Side-chain swaps in an antibody Fv against a Proteus HNH protein

One loop cysteine of the target, an HNH endonuclease signature motif containing protein from Proteus, touches both the heavy chain (HC) and the light chain (LC) of the starting antibody Fv. All structures and binding outcomes below come from computation, and none is measured.

Target: MGIKISPMKKLKVFNKTKGECSYCGAILNKGNFVIDHVHPRARGGDNNIDNLLPSCYSCNLSKGAKSLRQFRRMCAFKETFHTSLFNQPQVDYLFENDLAVNMGVDMNFIFHFENMGVTHETI

Starting Fv: VH: EVQLVQSGPEVKKPGASIKVSCRASGYTFTRPISTWVRQAPGQGLEWMGWIDFDSGVTNSAQKFQGRVTMTTDTSTSTAYMEVRSLRSDDTAVYYCARGGPEQFGYRSLQYWGQGTLVTVSS VL: DIVMTQSPLSLPVTLGQPASISCRSSRGLVNIHGITLLNWFQQRPGQSPRRLIHNASNRDSGVPDRFSGSGSRTDFTLKISRVEAEDVGVYYCMQSFGSPNTFGQGTKVEIK

Computed backbone of the complex, before any changes:
Amino acid sequence: MGIKISPMKKLKVFNKTKGECSYCGAILNKGNFVIDHVHPRARGGDNNIDNLLPSCYSCNLSKGAKSLRQFRRMCAFKETFHTSLFNQPQVDYLFENDLAVNMGVDMNFIFHFENMGVTHETI
Amino acid sequence: EVQLVQSGPEVKKPGASIKVSCRASGYTFTRPISTWVRQAPGQGLEWMGWIDFDSGVTNSAQKFQGRVTMTTDTSTSTAYMEVRSLRSDDTAVYYCARGGPEQFGYRSLQYWGQGTLVTVSS
Amino acid sequence: DIVMTQSPLSLPVTLGQPASISCRSSRGLVNIHGITLLNWFQQRPGQSPRRLIHNASNRDSGVPDRFSGSGSRTDFTLKISRVEAEDVGVYYCMQSFGSPNTFGQGTKVEIK
Repeated sequence: MGIKISPMKKLKVFNKTKGECSYCGAILNKGNFVIDHVHPRARGGDNNIDNLLPSCYSCNLSKGAKSLRQFRRMCAFKETFHTSLFNQPQVDYLFENDLAVNMGVDMNFIFHFENMGVTHETI
Repeated sequence: EVQLVQSGPEVKKPGASIKVSCRASGYTFTRPISTWVRQAPGQGLEWMGWIDFDSGVTNSAQKFQGRVTMTTDTSTSTAYMEVRSLRSDDTAVYYCARGGPEQFGYRSLQYWGQGTLVTVSS
Repeated sequence: DIVMTQSPLSLPVTLGQPASISCRSSRGLVNIHGITLLNWFQQRPGQSPRRLIHNASNRDSGVPDRFSGSGSRTDFTLKISRVEAEDVGVYYCMQSFGSPNTFGQGTKVEIK
């Protein structure tokens, strides 16, 4: 997609998390970081600053076209079990049927940007 | 090998400002980020903030925002931290620190300066 | 802010005996890549802090093997298997997971 985000807007996005990846907290390169659409472009997400977070390449790739909720579920599951053997529908099923909590998944998992008090709806 | 050398102790009056320097040598690891931590007499360690030499970005604790300025001189590998409008409860040893080479170690404070005692008294 | 709570705050020990210091965080310290961002520091009287342990359990180079770190998610322990006179000082845990970084209150280790 040929989405154009101005240099000034790109800098504003970088500064939302003080130059740290919104998901893992890795230090970002000011000139070479990924702008993640929280609501993915593939699902109708736009370029409003409220929908944009700075990300490292690895986290952006892992999130892909997932919703934030789907990505959170996957990350929480992986943090507990250290496995990628389950696909998104399988993980969603476990969460939706209260099975993930019974397996010991941390239902309070939060991303780095949430720990910083950054929201994707108010900036 | 890695050394962080800070400026010497100072005595200040309330309302003055203080600028502490921290020169690094032997630090060739990843991203140079200098962190500032203070310790009031007989008290614990208090994180103040950090400055990234590469991006120029700073992050500071809410209680210090508006009173603390962090800057760098990249040519001398020196970080500076200034506290304005000093009060008696700003009396502390001020430390600079830098991270180690481990993954996500840039804020884990492996290397510390010797500390700078700043005494604020009337 | 992530609250770090240490116990005990004062720990008198006998030379040659084990010592154990607990640290609890107000939230999990494991990042999305599975790395636990919990650090332990020693501050001897009159000295700067010295990092002992990074990533909850990894001993820094030059730190004696009598020091070990363990724990998971929110509950962490620093152990000294046999306390020596040089171990007197204040020990701090610190999380480097969130911003700001935060320290525990410190645990003062003294020889009784």

Numbering runs sequentially along each chain, and residues without an HC or LC label belong to the target. The shared cysteine, Cys24, lies in a stretch that HC loops follow from Lys18 to Leu28. Each mutant is made from, and compared with, the parent, meaning the best design so far.

Mutant 1. HC Thr58Glu (CDR-H2), HC Arg107Tyr (CDR-H3) and LC Val30Asp (CDR-L1) give a large predicted loss. No reliable docking remains. The swaps remove the HC Arg107 salt bridge to Glu20 and put an acid where LC Val30 rests against Glu79. Both are plausible liabilities, but their effects cannot be separated.

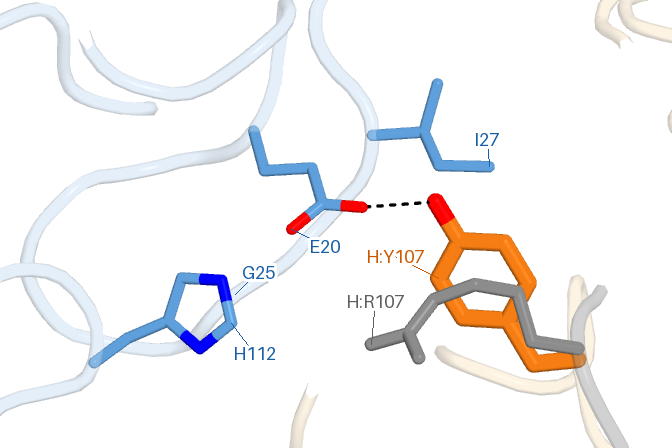
HC Arg107Tyr near Glu20, Gly25, Ile27 and His112, with the old side chain gray, the new one orange and target residues blue. The close-ups each come from a single predicted structure, whose polar contacts are dashed; only those that persist from model to model count as bonds in the text.

Mutant 2. With HC Ile33Val (CDR-H1), HC Tyr106His (CDR-H3) and LC His33Lys (CDR-L1), predicted affinity rises. HC His106 stays against Ile27 and trades the tyrosine's backbone hydrogen bonds to Gly25 and Ile27 for one to Glu20. LC Lys33 keeps the Cys24 contact and reaches Ser58 with a hydrogen bond, while LC Asn31 gains one to the Cys24 backbone. These bonds may outweigh the smaller HC Val33 drawing back from Ile27. All three swaps pass into the new parent.

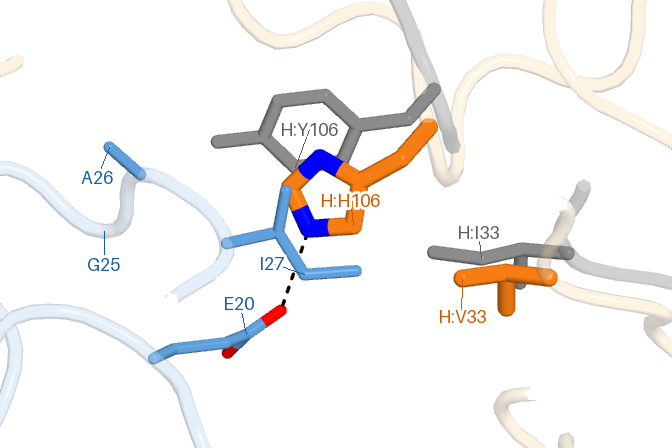
HC Tyr106His and HC Ile33Val with Glu20, Gly25, Ala26 and Ile27.

Mutant 3. HC Asn59Thr (CDR-H2) leaves predicted affinity essentially unchanged. The asparagine lies against Lys18, whereas threonine only grazes it, and HC Trp50 also slips off that lysine. These contacts seem to contribute little. The parent stays.

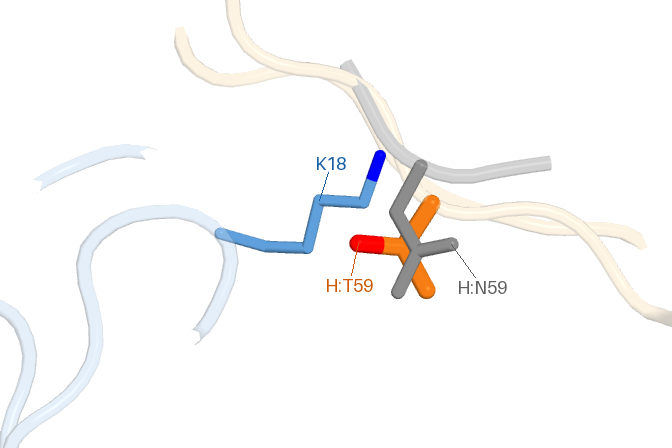
HC Asn59Thr beside Lys18.

Mutant 4. Together, HC Asn59Asp, HC Arg107Lys and LC Gly98Tyr (CDR-L3) are predicted to destabilize the complex greatly. HC Lys107 preserves the Glu20 salt bridge, and HC Asp59 loosens from Lys18. LC Tyr98 settles against Asn115 as LC Phe97 loses it, while contacts with Phe14 and Phe71 also disappear. A ring replacing glycine may displace the loop, though no swap is isolated.

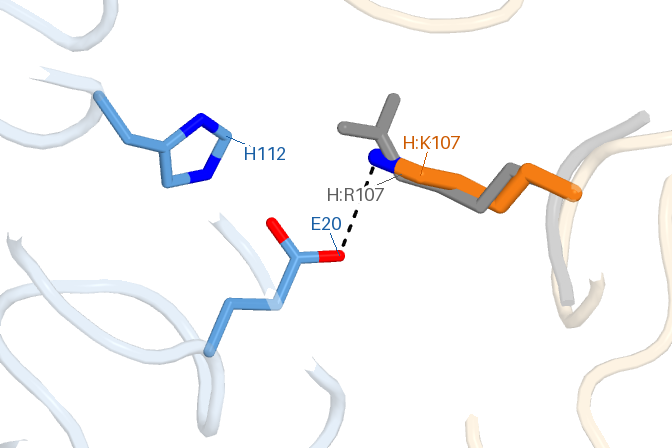
HC Arg107Lys with Glu20 and His112.

Mutant 5. LC Ile32Trp (CDR-L1) is expected to hurt badly. The isoleucine fills a largely nonpolar pocket formed by Tyr23, Cys24, Cys59, Phe71, Cys75 and Phe111. With tryptophan, the model finds no convincing binding arrangement, which suggests that the pocket accepts a compact branched chain but has no room for an indole.

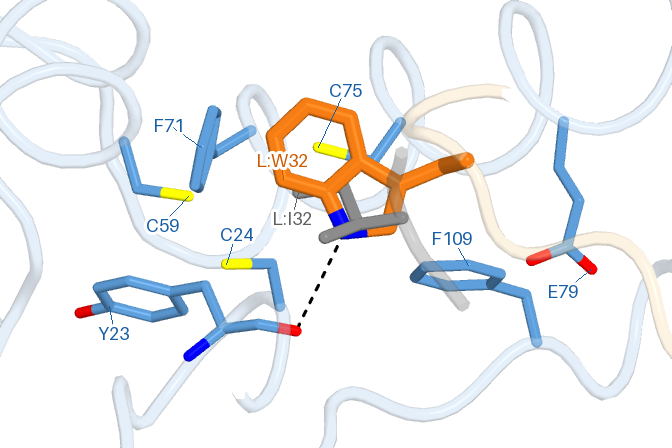
LC Ile32Trp among Tyr23, Cys24, Cys59, Phe71, Cys75, Glu79 and Phe109.

Mutant 6. HC Phe104Leu (CDR-H3), HC Arg107His and LC Phe97Tyr (CDR-L3) bring no clear predicted change. Leucine covers only Ala26 of the Cys24–Ala26 stretch under the phenylalanine, and the Glu20 salt bridge becomes a hydrogen bond. In return, LC Tyr97 bonds to the Ile110 backbone and HC His106 to that of Gly25. Gains and losses may cancel, and the parent is retained.

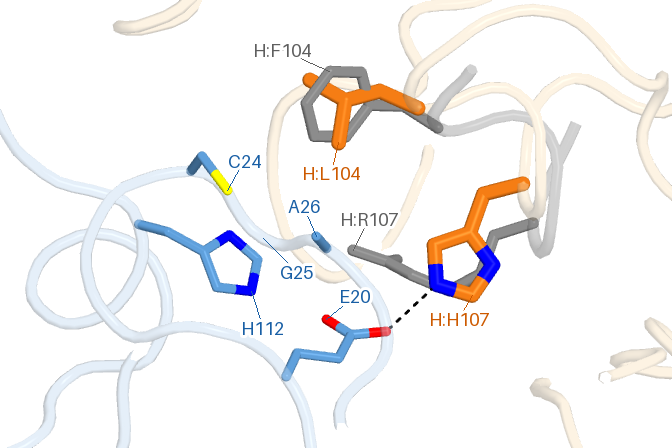
HC Phe104Leu and HC Arg107His with Glu20, Cys24, Gly25, Ala26 and His112.

Mutant 7. LC Ser99Tyr (CDR-L3) yields a predicted gain. Serine contacts only Met116. Tyrosine keeps that contact and extends to Glu20, both lying against it and hydrogen bonding to it, while HC Arg107 adds a bond to the Gly25 backbone. A ring tipped with a hydroxyl appears well suited to spanning a methionine and a carboxylate. This mutant becomes the parent.

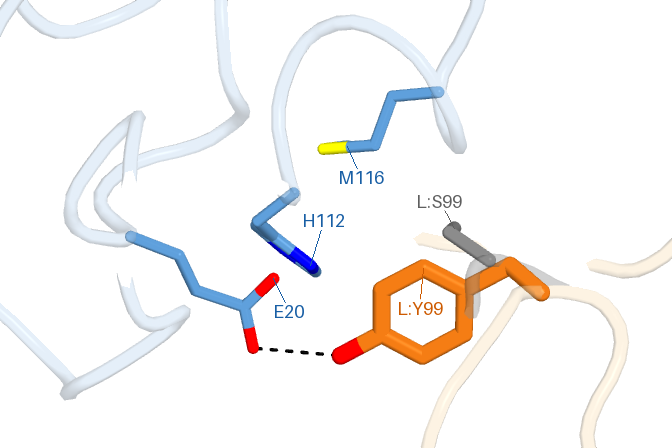
LC Ser99Tyr with Glu20, His112 and Met116.

Mutant 8. On swapping LC Tyr99Glu, predicted affinity falls sharply. Glutamate gives up both interactions with Glu20 and merely brushes Met116, and HC Arg107 loses its Gly25 bond. Repulsion between the two carboxylates probably compounds the missing ring. New HC Arg31 bonds to the Lys18 and Gly19 backbone do not compensate.

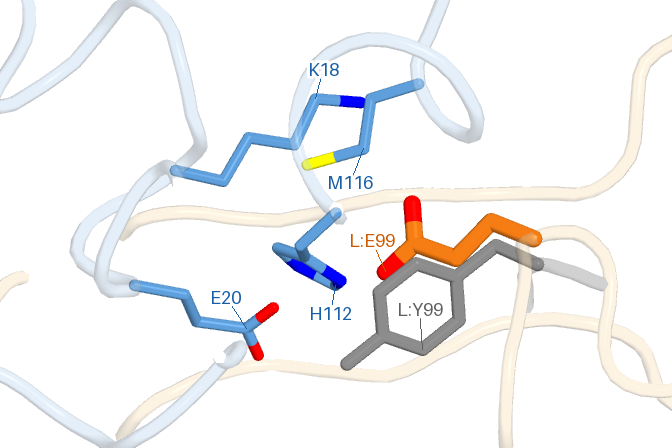
LC Tyr99Glu with Lys18, Glu20, His112 and Met116.

Mutant 9. LC Tyr99Trp is predicted to destabilize the complex. The indole retains the packing and hydrogen bond at Glu20 but leaves Met116, and the LC Phe97 backbone loses its bond to Asn115. Satisfying Glu20 is apparently not enough when the ring fits the neighboring helix less well. Tyrosine stays.

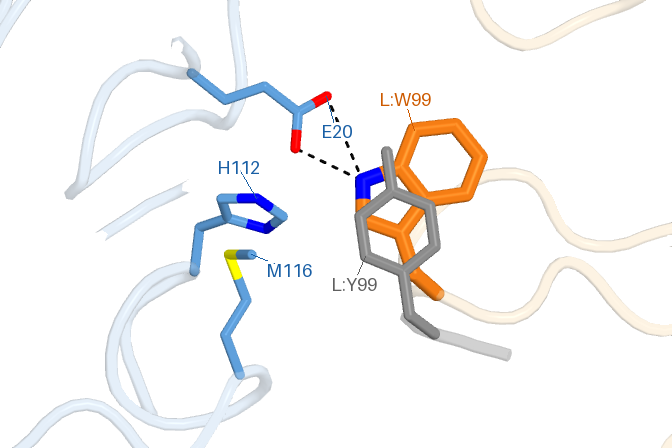
LC Tyr99Trp with Glu20, His112 and Met116.

Mutant 10. HC Thr58Leu is predicted to be about neutral. Both side chains make only marginal contact with Lys18, so the added nonpolar bulk has little to cover.

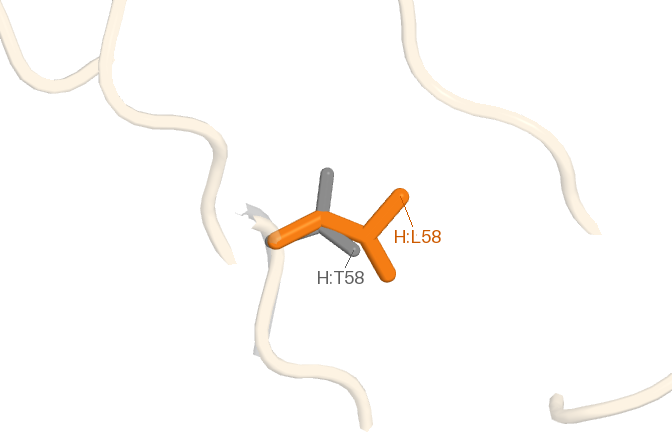
HC Thr58Leu, with no target residue near enough to draw.

Mutant 11. For HC Thr58Ala, predicted affinity holds about steady. Alanine likewise just skirts Lys18. Tolerance of both a larger and a smaller uncharged residue suggests a peripheral position, and the parent keeps threonine.

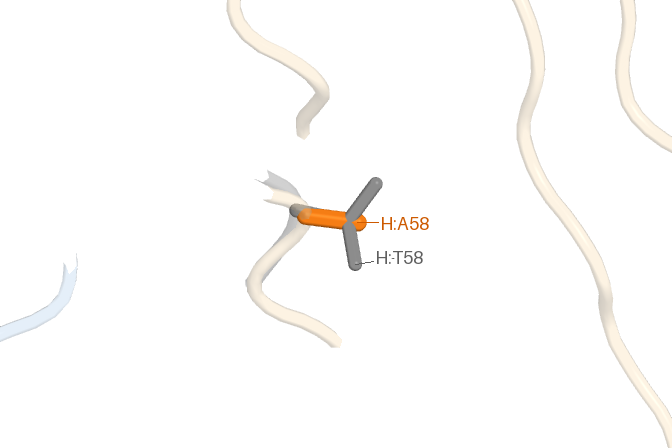
HC Thr58Ala, with no target residue within drawing range.

Mutant 12. HC Asp52Met (CDR-H2), HC Asn59Asp and HC His106Val amount to a predicted loss. Methionine packs more closely on Ile27 than aspartate does, and HC Asp59 forms a salt bridge with Lys18. However, valine cannot hydrogen bond to Glu20, HC Arg31 loses the Leu28 backbone, and HC Ser55 leaves Phe14. The lost contacts may matter more than the new ones, though the blame cannot be divided.

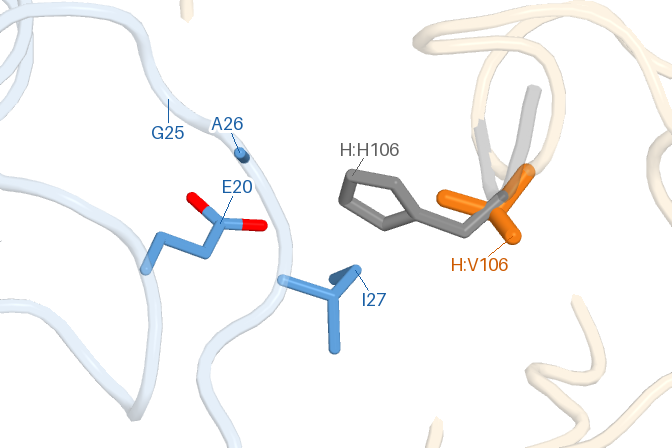
HC His106Val with Glu20, Gly25, Ala26 and Ile27.

Mutant 13. HC Phe104Arg is expected to hurt. Arginine covers the same Cys24, Gly25 and Ala26 and even adds a hydrogen bond to the Cys24 backbone, so the contacts do not explain the result. One possibility is the cost of stripping water from a charged group on a patch with no opposite charge.

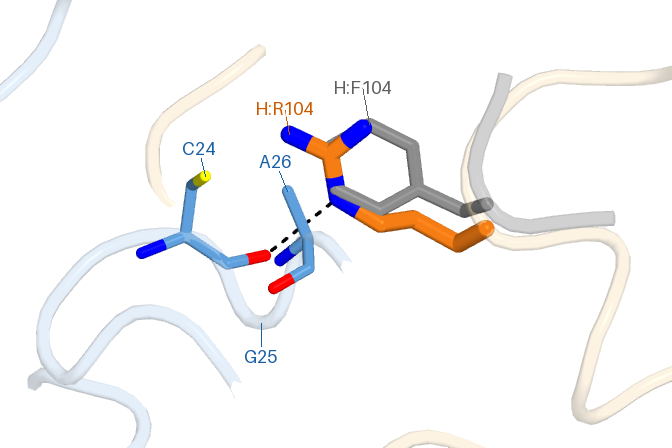
HC Phe104Arg over Cys24, Gly25 and Ala26.

Mutant 14. Combining HC Arg31Asn (CDR-H1), HC Asp52Asn and HC His106Tyr makes little predicted difference. HC Asn31 abandons the arginine's contacts with Ile27, Leu28 and Asn29, and HC Asn52 remains marginal. HC Tyr106 keeps the Glu20 bond and adds the Gly25 backbone and Ala26, while HC Pro32 meets Ile27, perhaps making up the deficit. The parent is unchanged.

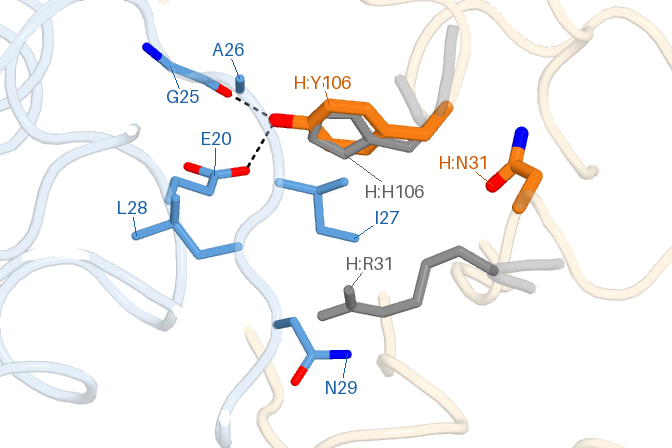
HC His106Tyr and HC Arg31Asn with Glu20, Gly25, Ala26, Ile27, Leu28 and Asn29.

Mutant 15. HC Asp52Leu, HC Val57Ile (CDR-H2) and LC Gly98Asp produce a large predicted loss. HC Leu52 makes only glancing contacts, HC Ile57 adds Phe14 as HC Ser55 loses it, and LC Asp98 moves against Asn115. Meanwhile, LC Arg27 leaves Ile110 and LC Asn31 loses the Cys24 backbone. As in mutant 4, replacing the glycine coincides with disturbed LC contacts, which implicates it without proof.

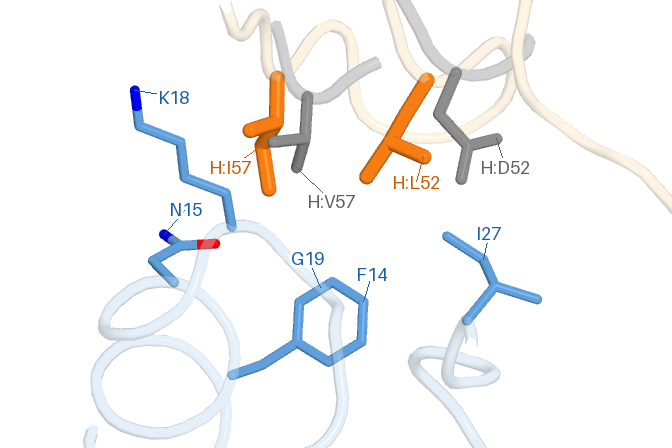
HC Val57Ile and HC Asp52Leu with Phe14, Asn15, Lys18, Gly19 and Ile27.

The best design is mutant 7, carrying HC Ile33Val, HC Tyr106His, LC His33Lys and LC Ser99Tyr. It shows a large predicted gain over the start, and its interface is modelled with confidence.

Final Fv: VH: EVQLVQSGPEVKKPGASIKVSCRASGYTFTRPVSTWVRQAPGQGLEWMGWIDFDSGVTNSAQKFQGRVTMTTDTSTSTAYMEVRSLRSDDTAVYYCARGGPEQFGHRSLQYWGQGTLVTVSS VL: DIVMTQSPLSLPVTLGQPASISCRSSRGLVNIKGITLLNWFQQRPGQSPRRLIHNASNRDSGVPDRFSGSGSRTDFTLKISRVEAEDVGVYYCMQSFGYPNTFGQGTKVEIK

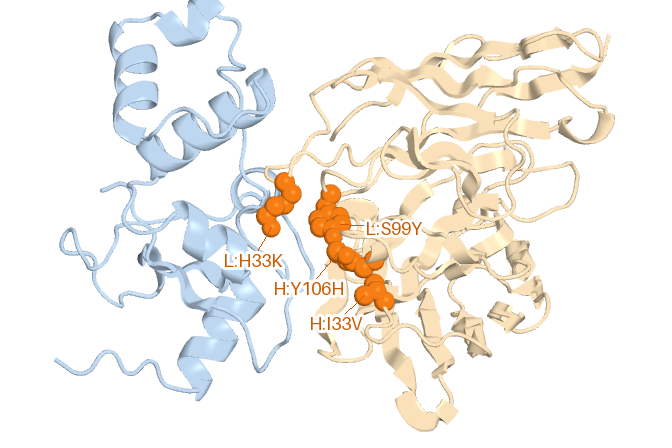
The whole final complex, with the target pale blue, the Fv pale orange and side chains that differ from the start as orange spheres.

The predictions favor a compact hydrophobe at LC 32, where isoleucine occupies the pocket around Tyr23, Cys59 and Phe71. Around Glu20 they favor a positive charge and hydrogen bond donors: arginine at HC 107, histidine or possibly tyrosine at HC 106, and tyrosine at LC 99, which also reaches Met116. The Cys24–Ala26 stretch suits a nonpolar side chain such as phenylalanine at HC 104, with LC Asn31 and LC Lys33 bonding to the Cys24 backbone and Ser58. HC 58 and HC 59 tolerate the uncharged swaps tried.

The models disfavor tryptophan at LC 32 or LC 99, glutamate at LC 99 and arginine at HC 104. On weaker evidence from combined swaps, they also favor keeping glycine at LC 98 and avoiding an acid at LC 30, opposite Glu79.